# Fitting an antibody to an acidic patch on an SMI1/KNR4 family protein

An exposed carboxylate is comfortable in water, and a binder that covers it must offer something in return. This site on a bacterial SMI1/KNR4 family protein mixes such acidic groups with arginines and nonpolar side chains across helices and loops, so an antibody Fv has to match both charge and shape. All structures and binding outcomes here are computed, and none has been tested by experiment.

Target sequence: MRMNDLIQRVVRACPDRRNPDCASAAEVMRRLGVAPHCDMWMFYMAINGALPSVSGRLELLRIVGPGIPKIPDQAEYVWDRYELPANFLPLSSDEGEGMYLYDMSTEEVHDYCLARHDQFVTGQEQPRWERFHGFMMWYLGEASGT

Starting Fv: VH: QVQLQESGPGLVKPSETLSLTCTVSGFSVSDDFWHWVRQAPGKGLEWLGVIYPTGSTYYNTPFTSRLTISVDTSKNQFSLKLSSVTAADTAVYYCARKGYRSGAHWGQGTLVTVSS VL: EIVLTQSPDFQSVTPKEKVTITCRASQSIYLNLHWYQQKPDQSPKLLIKHNFFRASGIPSRFSGSGSGTDFTLTINSLEAEDAATYYCQQSKQYPYTFGQGTKLEIK

Predicted structure:
Amino acid sequence: MRMNDLIQRVVRACPDRRNPDCASAAEVMRRLGVAPHCDMWMFYMAINGALPSVSGRLELLRIVGPGIPKIPDQAEYVWDRYELPANFLPLSSDEGEGMYLYDMSTEEVHDYCLARHDQFVTGQEQPRWERFHGFMMWYLGEASGT
Amino acid sequence: QVQLQESGPGLVKPSETLSLTCTVSGFSVSDDFWHWVRQAPGKGLEWLGVIYPTGSTYYNTPFTSRLTISVDTSKNQFSLKLSSVTAADTAVYYCARKGYRSGAHWGQGTLVTVSS
Amino acid sequence: EIVLTQSPDFQSVTPKEKVTITCRASQSIYLNLHWYQQKPDQSPKLLIKHNFFRASGIPSRFSGSGSGTDFTLTINSLEAEDAATYYCQQSKQYPYTFGQGTKLEIK
Repeated sequence: MRMNDLIQRVVRACPDRRNPDCASAAEVMRRLGVAPHCDMWMFYMAINGALPSVSGRLELLRIVGPGIPKIPDQAEYVWDRYELPANFLPLSSDEGEGMYLYDMSTEEVHDYCLARHDQFVTGQEQPRWERFHGFMMWYLGEASGT
Repeated sequence: QVQLQESGPGLVKPSETLSLTCTVSGFSVSDDFWHWVRQAPGKGLEWLGVIYPTGSTYYNTPFTSRLTISVDTSKNQFSLKLSSVTAADTAVYYCARKGYRSGAHWGQGTLVTVSS
Repeated sequence: EIVLTQSPDFQSVTPKEKVTITCRASQSIYLNLHWYQQKPDQSPKLLIKHNFFRASGIPSRFSGSGSGTDFTLTINSLEAEDAATYYCQQSKQYPYTFGQGTKLEIK
């Protein structure tokens, strides 16, 4: 499934989660260093996060708007709380010292936990998802496997 | 309010072990990242290492064989031991909590002189 | 290891003027650049974290800009109390490293 098809399915299922302000989302992502036209960029240009979670999965953050927490706000917090390099962006809140982290330098997604922090920051921990697209397929229950 | 205070001898003989303690108040030492930084007289800042909430440590490359950072949860302290010191180890030593959140919470620093 | 090079090493400045200090990283560090102020006989004090977030209690005359390898600390209207040595520091990877420092003095 292409990223655009996935986005359209999300828009159809959750029309109230469409991004209301693409220009603001583009500026936020530019400031954070997200590459234009990557899968993460395409998703957040169309969708403002906060999707209903599959049971046991963390809720995704918004990129823009008046509500909190948003990705930029949570990023500042987790960079400081967990001493994470700023190329990692949180896609979710930190619950039980765990969260989903997007690596802007590789476009991989990690299932982070504090207990394995040293393995994570030294590169010993492998990403759980090789791309943002694969993470979203898993998050929405579209990927094979349970 | 979190406060950090370094303590230990101000004079250490060459070839001996420099040993410092940082006493933490207002926060649990087991719940955060704790750093040691030093500054030779008239010189810049040099990061020495960190201890994680998990107990894992990372040391700056020149110190990997000589430096030990540890935690004593019963006294709410973390410590630094630097073995086989020389005059080049003369510096003000700072303990610090996470370099950012505190603005950072740094101790006031303690001068350690390595001299015969 | 990531080398940070500050410029200038020393600057003598007049109160109320705009001051800029630069920090160049030997490789991209994204937003992992922080600025510290150190006055004589004092501990370093964090000014700016992650390039553009002022630390708590830091006056708005201090700001950070740049990204990647080239970063700038700006003091928009210098106060006499800003006479100090300024350091940049990177947290992209271990070992954490500092720039060599920039000393500001008041004319």

Numbering is sequential along each chain and follows no antibody scheme. Binder residues are marked VH or VL, and unmarked residues belong to the target. Each variant is built on and compared with the baseline, the best design so far.

## VH CDR3 and VL CDR1, facing Asp80 and Asn87

Problem: VH Lys98 rests against Glu83, and VL Tyr30 against Asn87 and Ser105. Is VH Lys98Leu with VL Tyr30Leu predicted to give a stronger binder, a weaker binder or no change?

Solution: A much stronger predicted binder, which becomes the baseline. VH Leu98 only grazes Glu83, and VL Leu30 keeps Asn87. VH Arg97 gains a salt bridge to Asp80 and VL Tyr94 a backbone hydrogen bond to Val121, while VL Asn32 loses its packing with Ala86. Both substituted positions touch less than before, so the benefit may be indirect.

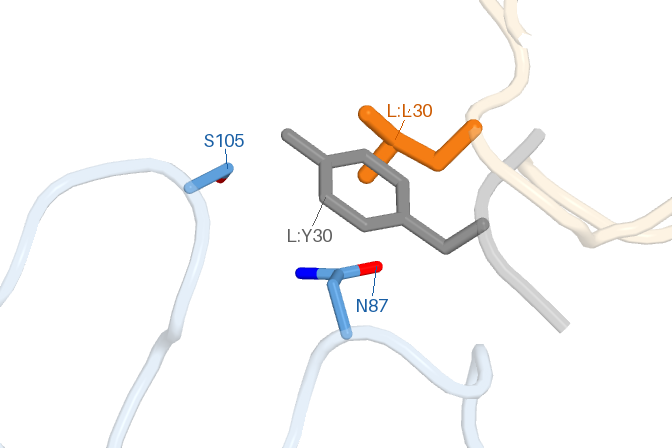
VL Tyr30Leu beside Asn87 and Ser105, with the old side chain gray, the new one orange and target residues blue. Throughout, dashed lines are the polar contacts of just the one model drawn; the description keeps to bonds found in a majority of the models.

Problem: VH Gly99 brushes Asp80 and Glu83, while VH Arg101 lies against Asp80 and makes a backbone hydrogen bond to it. Is the VH Gly99Arg, VH Arg101Ser variant worth pursuing for binding?

Solution: No, it is predicted to bind worse. VH Arg99 forms a salt bridge with Asp80, and VH Ser101 a hydrogen bond, but VH Arg97 loses its own bridge. The new arginine also sits near Arg81, so the variant may merely trade salt bridges while adding repulsion.

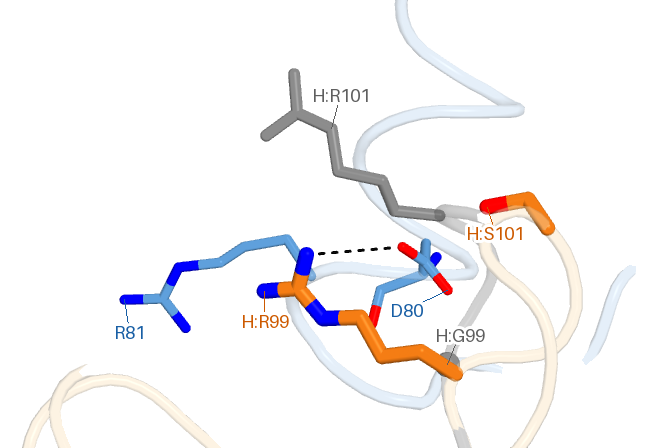
VH Gly99Arg and VH Arg101Ser beside Asp80 and Arg81.

Problem: VH Tyr58 leans on Thr122, and VH Arg101 still holds Asp80. Good or bad for binding: VH Tyr58Asn with VH Arg101Pro?

Solution: Good, by prediction, and both carry forward. VH Asn58 hardly reaches the target, and VH Pro101 stays against Asp80 without the hydrogen bond. VL Lys49 gains a salt bridge to Asp80, while VL Tyr94 loses its backbone bond. Proline may help by stiffening the loop or removing positive charge near Arg81, though its effect is not isolated.

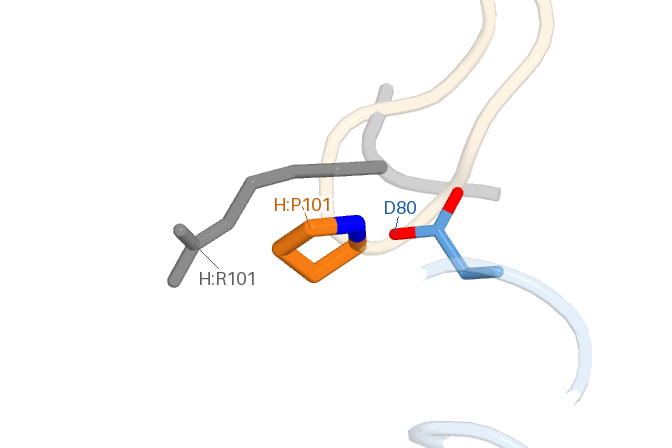
VH Arg101Pro beside Asp80.

Problem: VH Gly99 skims Asp80 and Glu83, VH Tyr100 skims Asp80, and VL Leu30 contacts Asn87. Does a variant with VH Gly99Val, VH Tyr100Gly and VL Leu30Phe gain or lose affinity?

Solution: It gains predicted affinity and becomes the baseline. VH Val99 settles against Asp80 and Glu83, VH Gly100 stays marginal, and VL Phe30 spreads over Gly33, Ala86, Asn87 and Met104. VH Pro101 now reaches Arg81, VL Lys49 bridges to Glu76, and VL His50 hydrogen-bonds to Asp80. Closer packing without added charge is a plausible reason, with the credit belonging to the set.

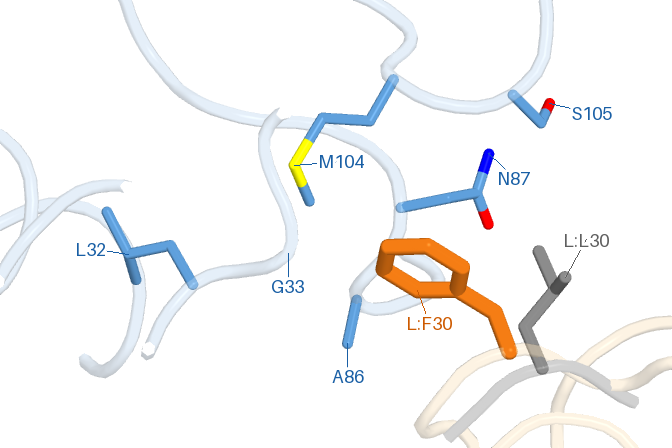
VL Leu30Phe among Gly33, Ala86, Asn87 and Met104.

Problem: VH Pro101 lies against Tyr77 and Arg81, and VL Phe30 covers the patch around Met104. Do VH Pro101Arg and VL Phe30Tyr make the association less stable?

Solution: Yes, the modelled association is less stable, so the baseline stands. VH Arg101 keeps the same neighbours but brings positive charge close to Arg81. VL Tyr30 meets Asn87 and Ser105, leaving Gly33, Ala86 and Met104. Repulsion, lost nonpolar contact or both could be responsible.

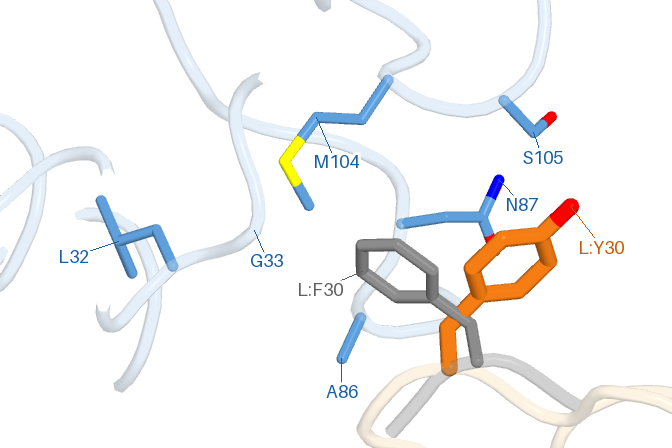
VL Phe30Tyr among Ala86, Asn87, Met104 and Ser105.

Problem: VH Thr57 just reaches Asp118, and VH Pro101 contacts Tyr77 and Arg81. In which direction do VH Thr57His and VH Pro101Tyr push binding?

Solution: Nowhere; predicted binding stays about level, and the baseline is kept. VH His57 remains peripheral and VH Tyr101 takes over proline's contacts, while VL Phe30 loses Gly33. This suggests that uncharged packing at VH 101 matters more than proline's rigidity.

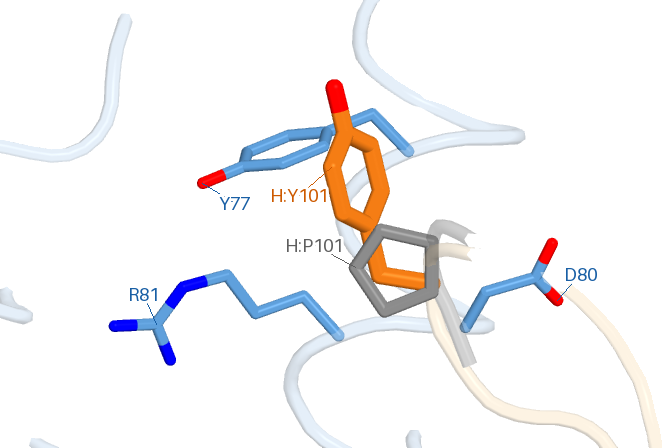
VH Pro101Tyr beside Tyr77, Asp80 and Arg81.

## The His117 helix, the Glu83 loop and their surroundings

Problem: VH Tyr52 covers His117 and Asp118, hydrogen-bonding to the latter. VL Asn32 fits against Pro85 and Ala86 and bonds to the Ala86 backbone, while VL Tyr94 touches Val121. Which bin suits VH Tyr52Arg, VL Asn32Tyr and VL Tyr94Phe together: stronger, weaker or unchanged?

Solution: Far weaker, by prediction, and the variant is dropped. It cannot be placed reliably on the target, so its contacts are unknown. Losing the ring at VH 52 or crowding the loop with VL Tyr32 are possible causes.

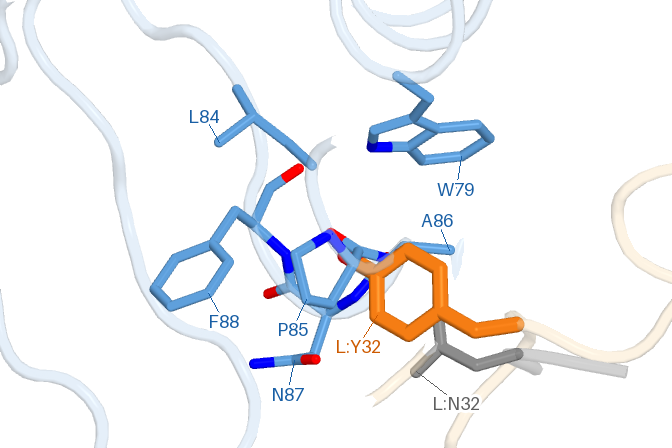
VL Asn32Tyr laid onto the baseline pose, near Trp79, Pro85, Ala86 and Asn87.

Problem: VH Gly100 grazes Asp80, and VL Tyr94 rests on Val121. Is VH Gly100Thr with VL Tyr94Arg worth pursuing?

Solution: No, it is expected to bind worse. VL Arg94 exchanges Val121 for a salt bridge to Glu83, which also gains a hydrogen bond from VL Tyr96. VH Thr100 adds little, VH Val99 loses Asp80, and VH Pro53 and VH Thr54 leave Leu114, the threonine meeting Ala115 instead. The new polar bonds apparently fail to repay the disturbed packing.

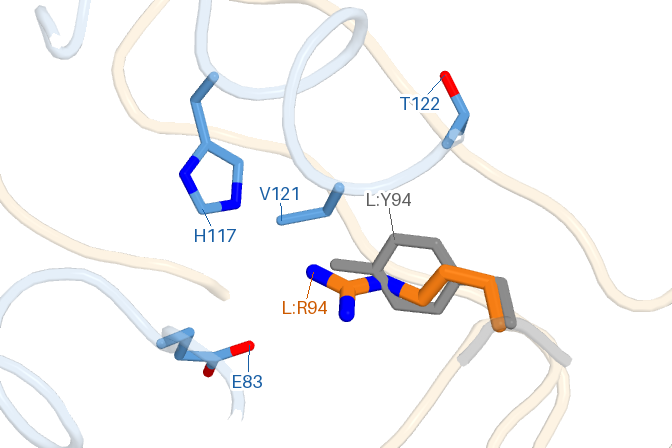
VL Tyr94Arg near Glu83, His117, Val121 and Thr122.

Problem: VH Asp32 lightly touches Arg81, VH Tyr52 holds His117 and Asp118, and VL Phe52 brushes Arg31. Good or bad for binding: VH Asp32Tyr, VH Tyr52Asn and VL Phe52Gly?

Solution: Bad for predicted binding, and none is kept. VH Tyr32 lies against Arg81, but VH Asn52 scarcely reaches its partners and VL Gly52 makes no lasting contact. Some contacts appear elsewhere, including a hydrogen bond from VH Ser56 to Asp118, while VL Lys49 and VL His50 lose their bonds to Asp80. A looser fit at both His117 and Asp80 probably outweighs the gains.

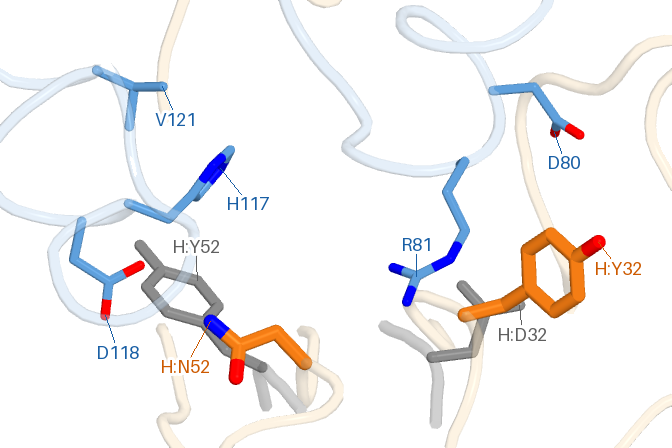
VH Tyr52Asn and VH Asp32Tyr with Asp80, Arg81, His117 and Asp118.

Problem: VH Pro53 sits on Leu114, VH Asn58 skims Asp118 and Thr122, and VL Phe30 spans Gly33, Ala86, Asn87 and Met104. Is affinity gained or lost with VH Pro53Asn, VH Asn58Ser and VL Phe30Trp?

Solution: Much predicted affinity is lost, and the baseline holds. VH Asn53 nearly lets go of Leu114, VH Ser58 only brushes Thr122, and VH Tyr52 loses its hydrogen bond. VL Trp30 contacts Asn87, Met104 and Ser105 but leaves Gly33 and Ala86. Removing proline may loosen VH CDR2, and tryptophan may be too large for its patch.

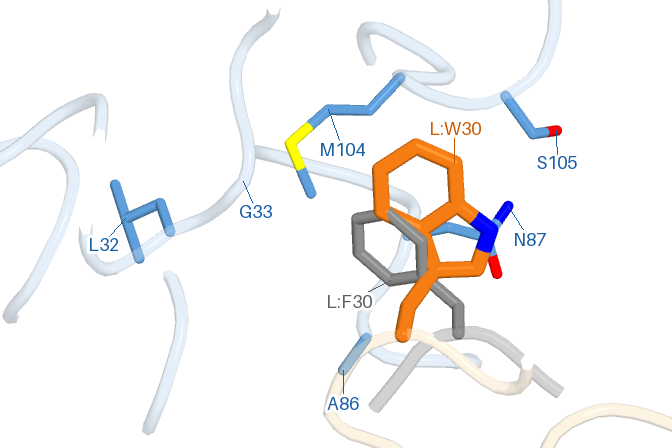
VL Phe30Trp among Gly33, Ala86, Asn87, Met104 and Ser105.

Problem: VH Tyr52 engages His117 and Asp118, VL Phe53 meets Glu76 and Trp79, and VL Tyr94 meets Val121. Do VH Tyr52Asp, VL Phe53Val and VL Tyr94Phe make the association less stable?

Solution: Yes, far less stable in the prediction, so they are discarded. No trustworthy arrangement of the complex emerges. Judging from the baseline, VH Asp52 would face the like charge of Asp118, and aromatic surface would be lost from both chains.

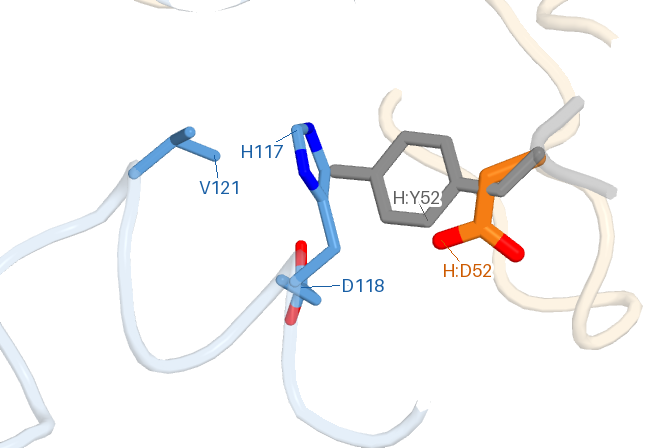
VH Tyr52Asp laid onto the baseline pose, near His117, Asp118 and Val121.

Problem: VH Phe33 nestles among Tyr82, Glu83 and His117, VH Asn58 skims Asp118 and Thr122, and the framework residue VL Lys49 forms salt bridges with Glu76 and Asp80. Which way do VH Phe33Tyr, VH Asn58His and VL Lys49Ala push binding?

Solution: Predicted binding goes steeply downward, and the baseline stays. The variant's placement is too uncertain to yield contacts. Alanine cannot form lysine's salt bridges, and an added hydroxyl may not fit at VH 33, but these causes cannot be separated.

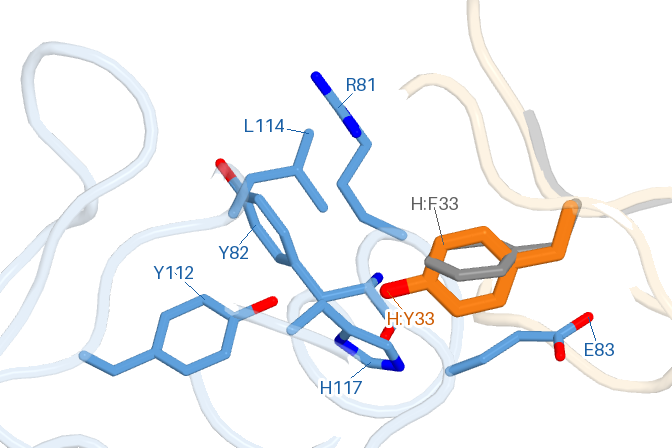
VH Phe33Tyr laid onto the baseline pose, near Tyr82, Glu83, Leu114 and His117.

Problem: VH Phe33 and VH Tyr52 both touch His117, the former also meeting Tyr82 and Glu83 and the latter Asp118. Does VH Phe33Met with VH Tyr52Val count as stronger, weaker or unchanged?

Solution: A far weaker predicted binder, set aside without a dependable structure. Both replacements are hydrophobic, which suggests that this surface needs the shape or reach of a ring at one or both positions.

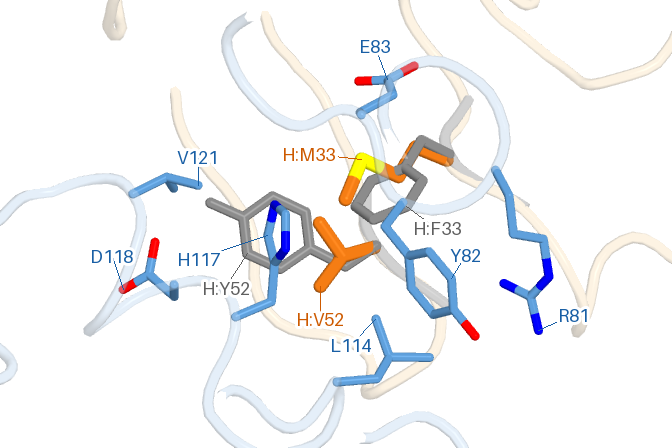
VH Phe33Met and VH Tyr52Val laid onto the baseline pose, near Tyr82, Glu83, His117 and Asp118.

## The rim at Ala86, Thr122 and Arg31

Problem: VH Asn58 grazes Asp118 and Thr122, VL Asn32 lies against Pro85 and Ala86 with a bond to the Ala86 backbone, and VL Lys92 skirts Pro85 and Asn87. Is a variant with VH Asn58Tyr, VL Asn32Ser and VL Lys92His worth pursuing?

Solution: Yes, it is predicted to bind better and becomes the baseline. VH Tyr58 regains Thr122, VL Ser32 keeps the hydrogen bond with less bulk, and VL His92 stays peripheral. VL Leu31 now meets Leu32, VL Phe52 meets Arg31, and VL Phe30 trades Gly33 for Ser105. Serine may let VL settle closer. The return of VH Tyr58 also hints that its earlier removal was not what helped then.

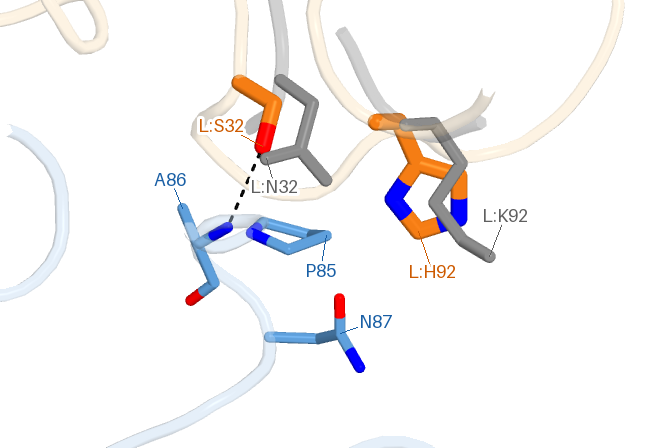
VL Asn32Ser and VL Lys92His beside Pro85, Ala86 and Asn87.

Problem: VH Asp31 just reaches Arg81, VL Phe52 rests on Arg31, and VL Tyr94 on Val121. Good or bad for binding: VH Asp31Tyr, VL Phe52Leu and VL Tyr94Val?

Solution: Neither; predicted binding is about the same, and the baseline is retained. VH Tyr31 and VL Leu52 make only glancing contacts, and VL Val94 none that persists. VH Ser56 replaces VH Tyr52 in hydrogen-bonding to Asp118, VL Phe53 gains Trp79, and VL Tyr96 bonds to Glu83. Either the lost contacts matter little or the new ones compensate.

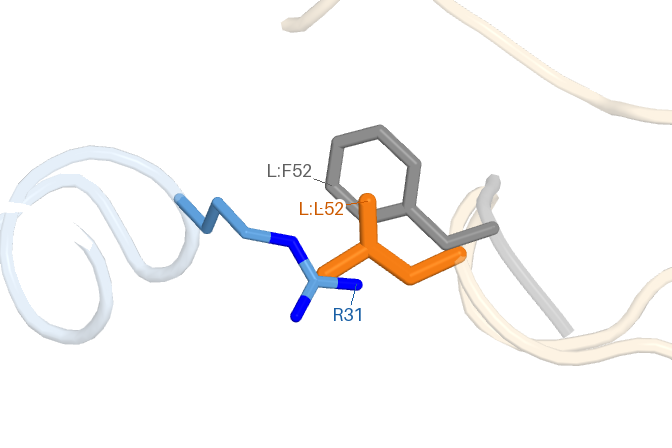
VL Phe52Leu beside Arg31.

## The whole interface

The best design carries VH Lys98Leu, VH Gly99Val, VH Tyr100Gly, VH Arg101Pro, VL Tyr30Phe, VL Asn32Ser and VL Lys92His. It is predicted to bind far better than the start, with a confidently modelled interface.

Final Fv: VH: QVQLQESGPGLVKPSETLSLTCTVSGFSVSDDFWHWVRQAPGKGLEWLGVIYPTGSTYYNTPFTSRLTISVDTSKNQFSLKLSSVTAADTAVYYCARLVGPSGAHWGQGTLVTVSS VL: EIVLTQSPDFQSVTPKEKVTITCRASQSIFLSLHWYQQKPDQSPKLLIKHNFFRASGIPSRFSGSGSGTDFTLTINSLEAEDAATYYCQQSHQYPYTFGQGTKLEIK

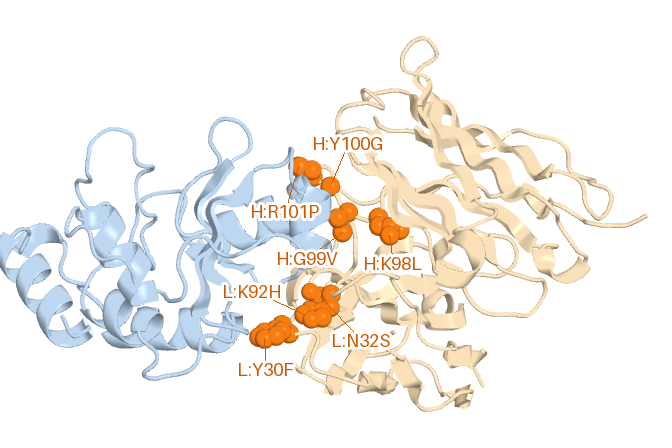
The final complex, with the target pale blue, the binder pale orange and side chains that differ from the start as orange spheres.

Because the substitutions come in groups, preferences at single positions are inferences. Around His117, the predictions favor the aromatic pair VH Phe33 and VH Tyr52, with VH Pro53 against Leu114. For the acidic residues, they favor well-placed polar partners: VL Lys49 for Glu76 and Asp80, VL His50 for Asp80, and VH His35 for Glu83. Beside these, they favor uncharged packing from valine at VH 99 and proline or tyrosine at VH 101. Near Ala86 and Met104, phenylalanine at VL 30 and a small hydrogen-bonding residue at VL 32 fare best.

The predictions argue against removing the rings around His117, deleting the VL Lys49 charge, or enlarging VL Phe30. They also discourage adding arginine at VH 99, VH 101 or VL 94 simply because the site is acidic: Arg81 lies close to VH CDR3, and a new salt bridge may cost more in repulsion or lost packing than it returns.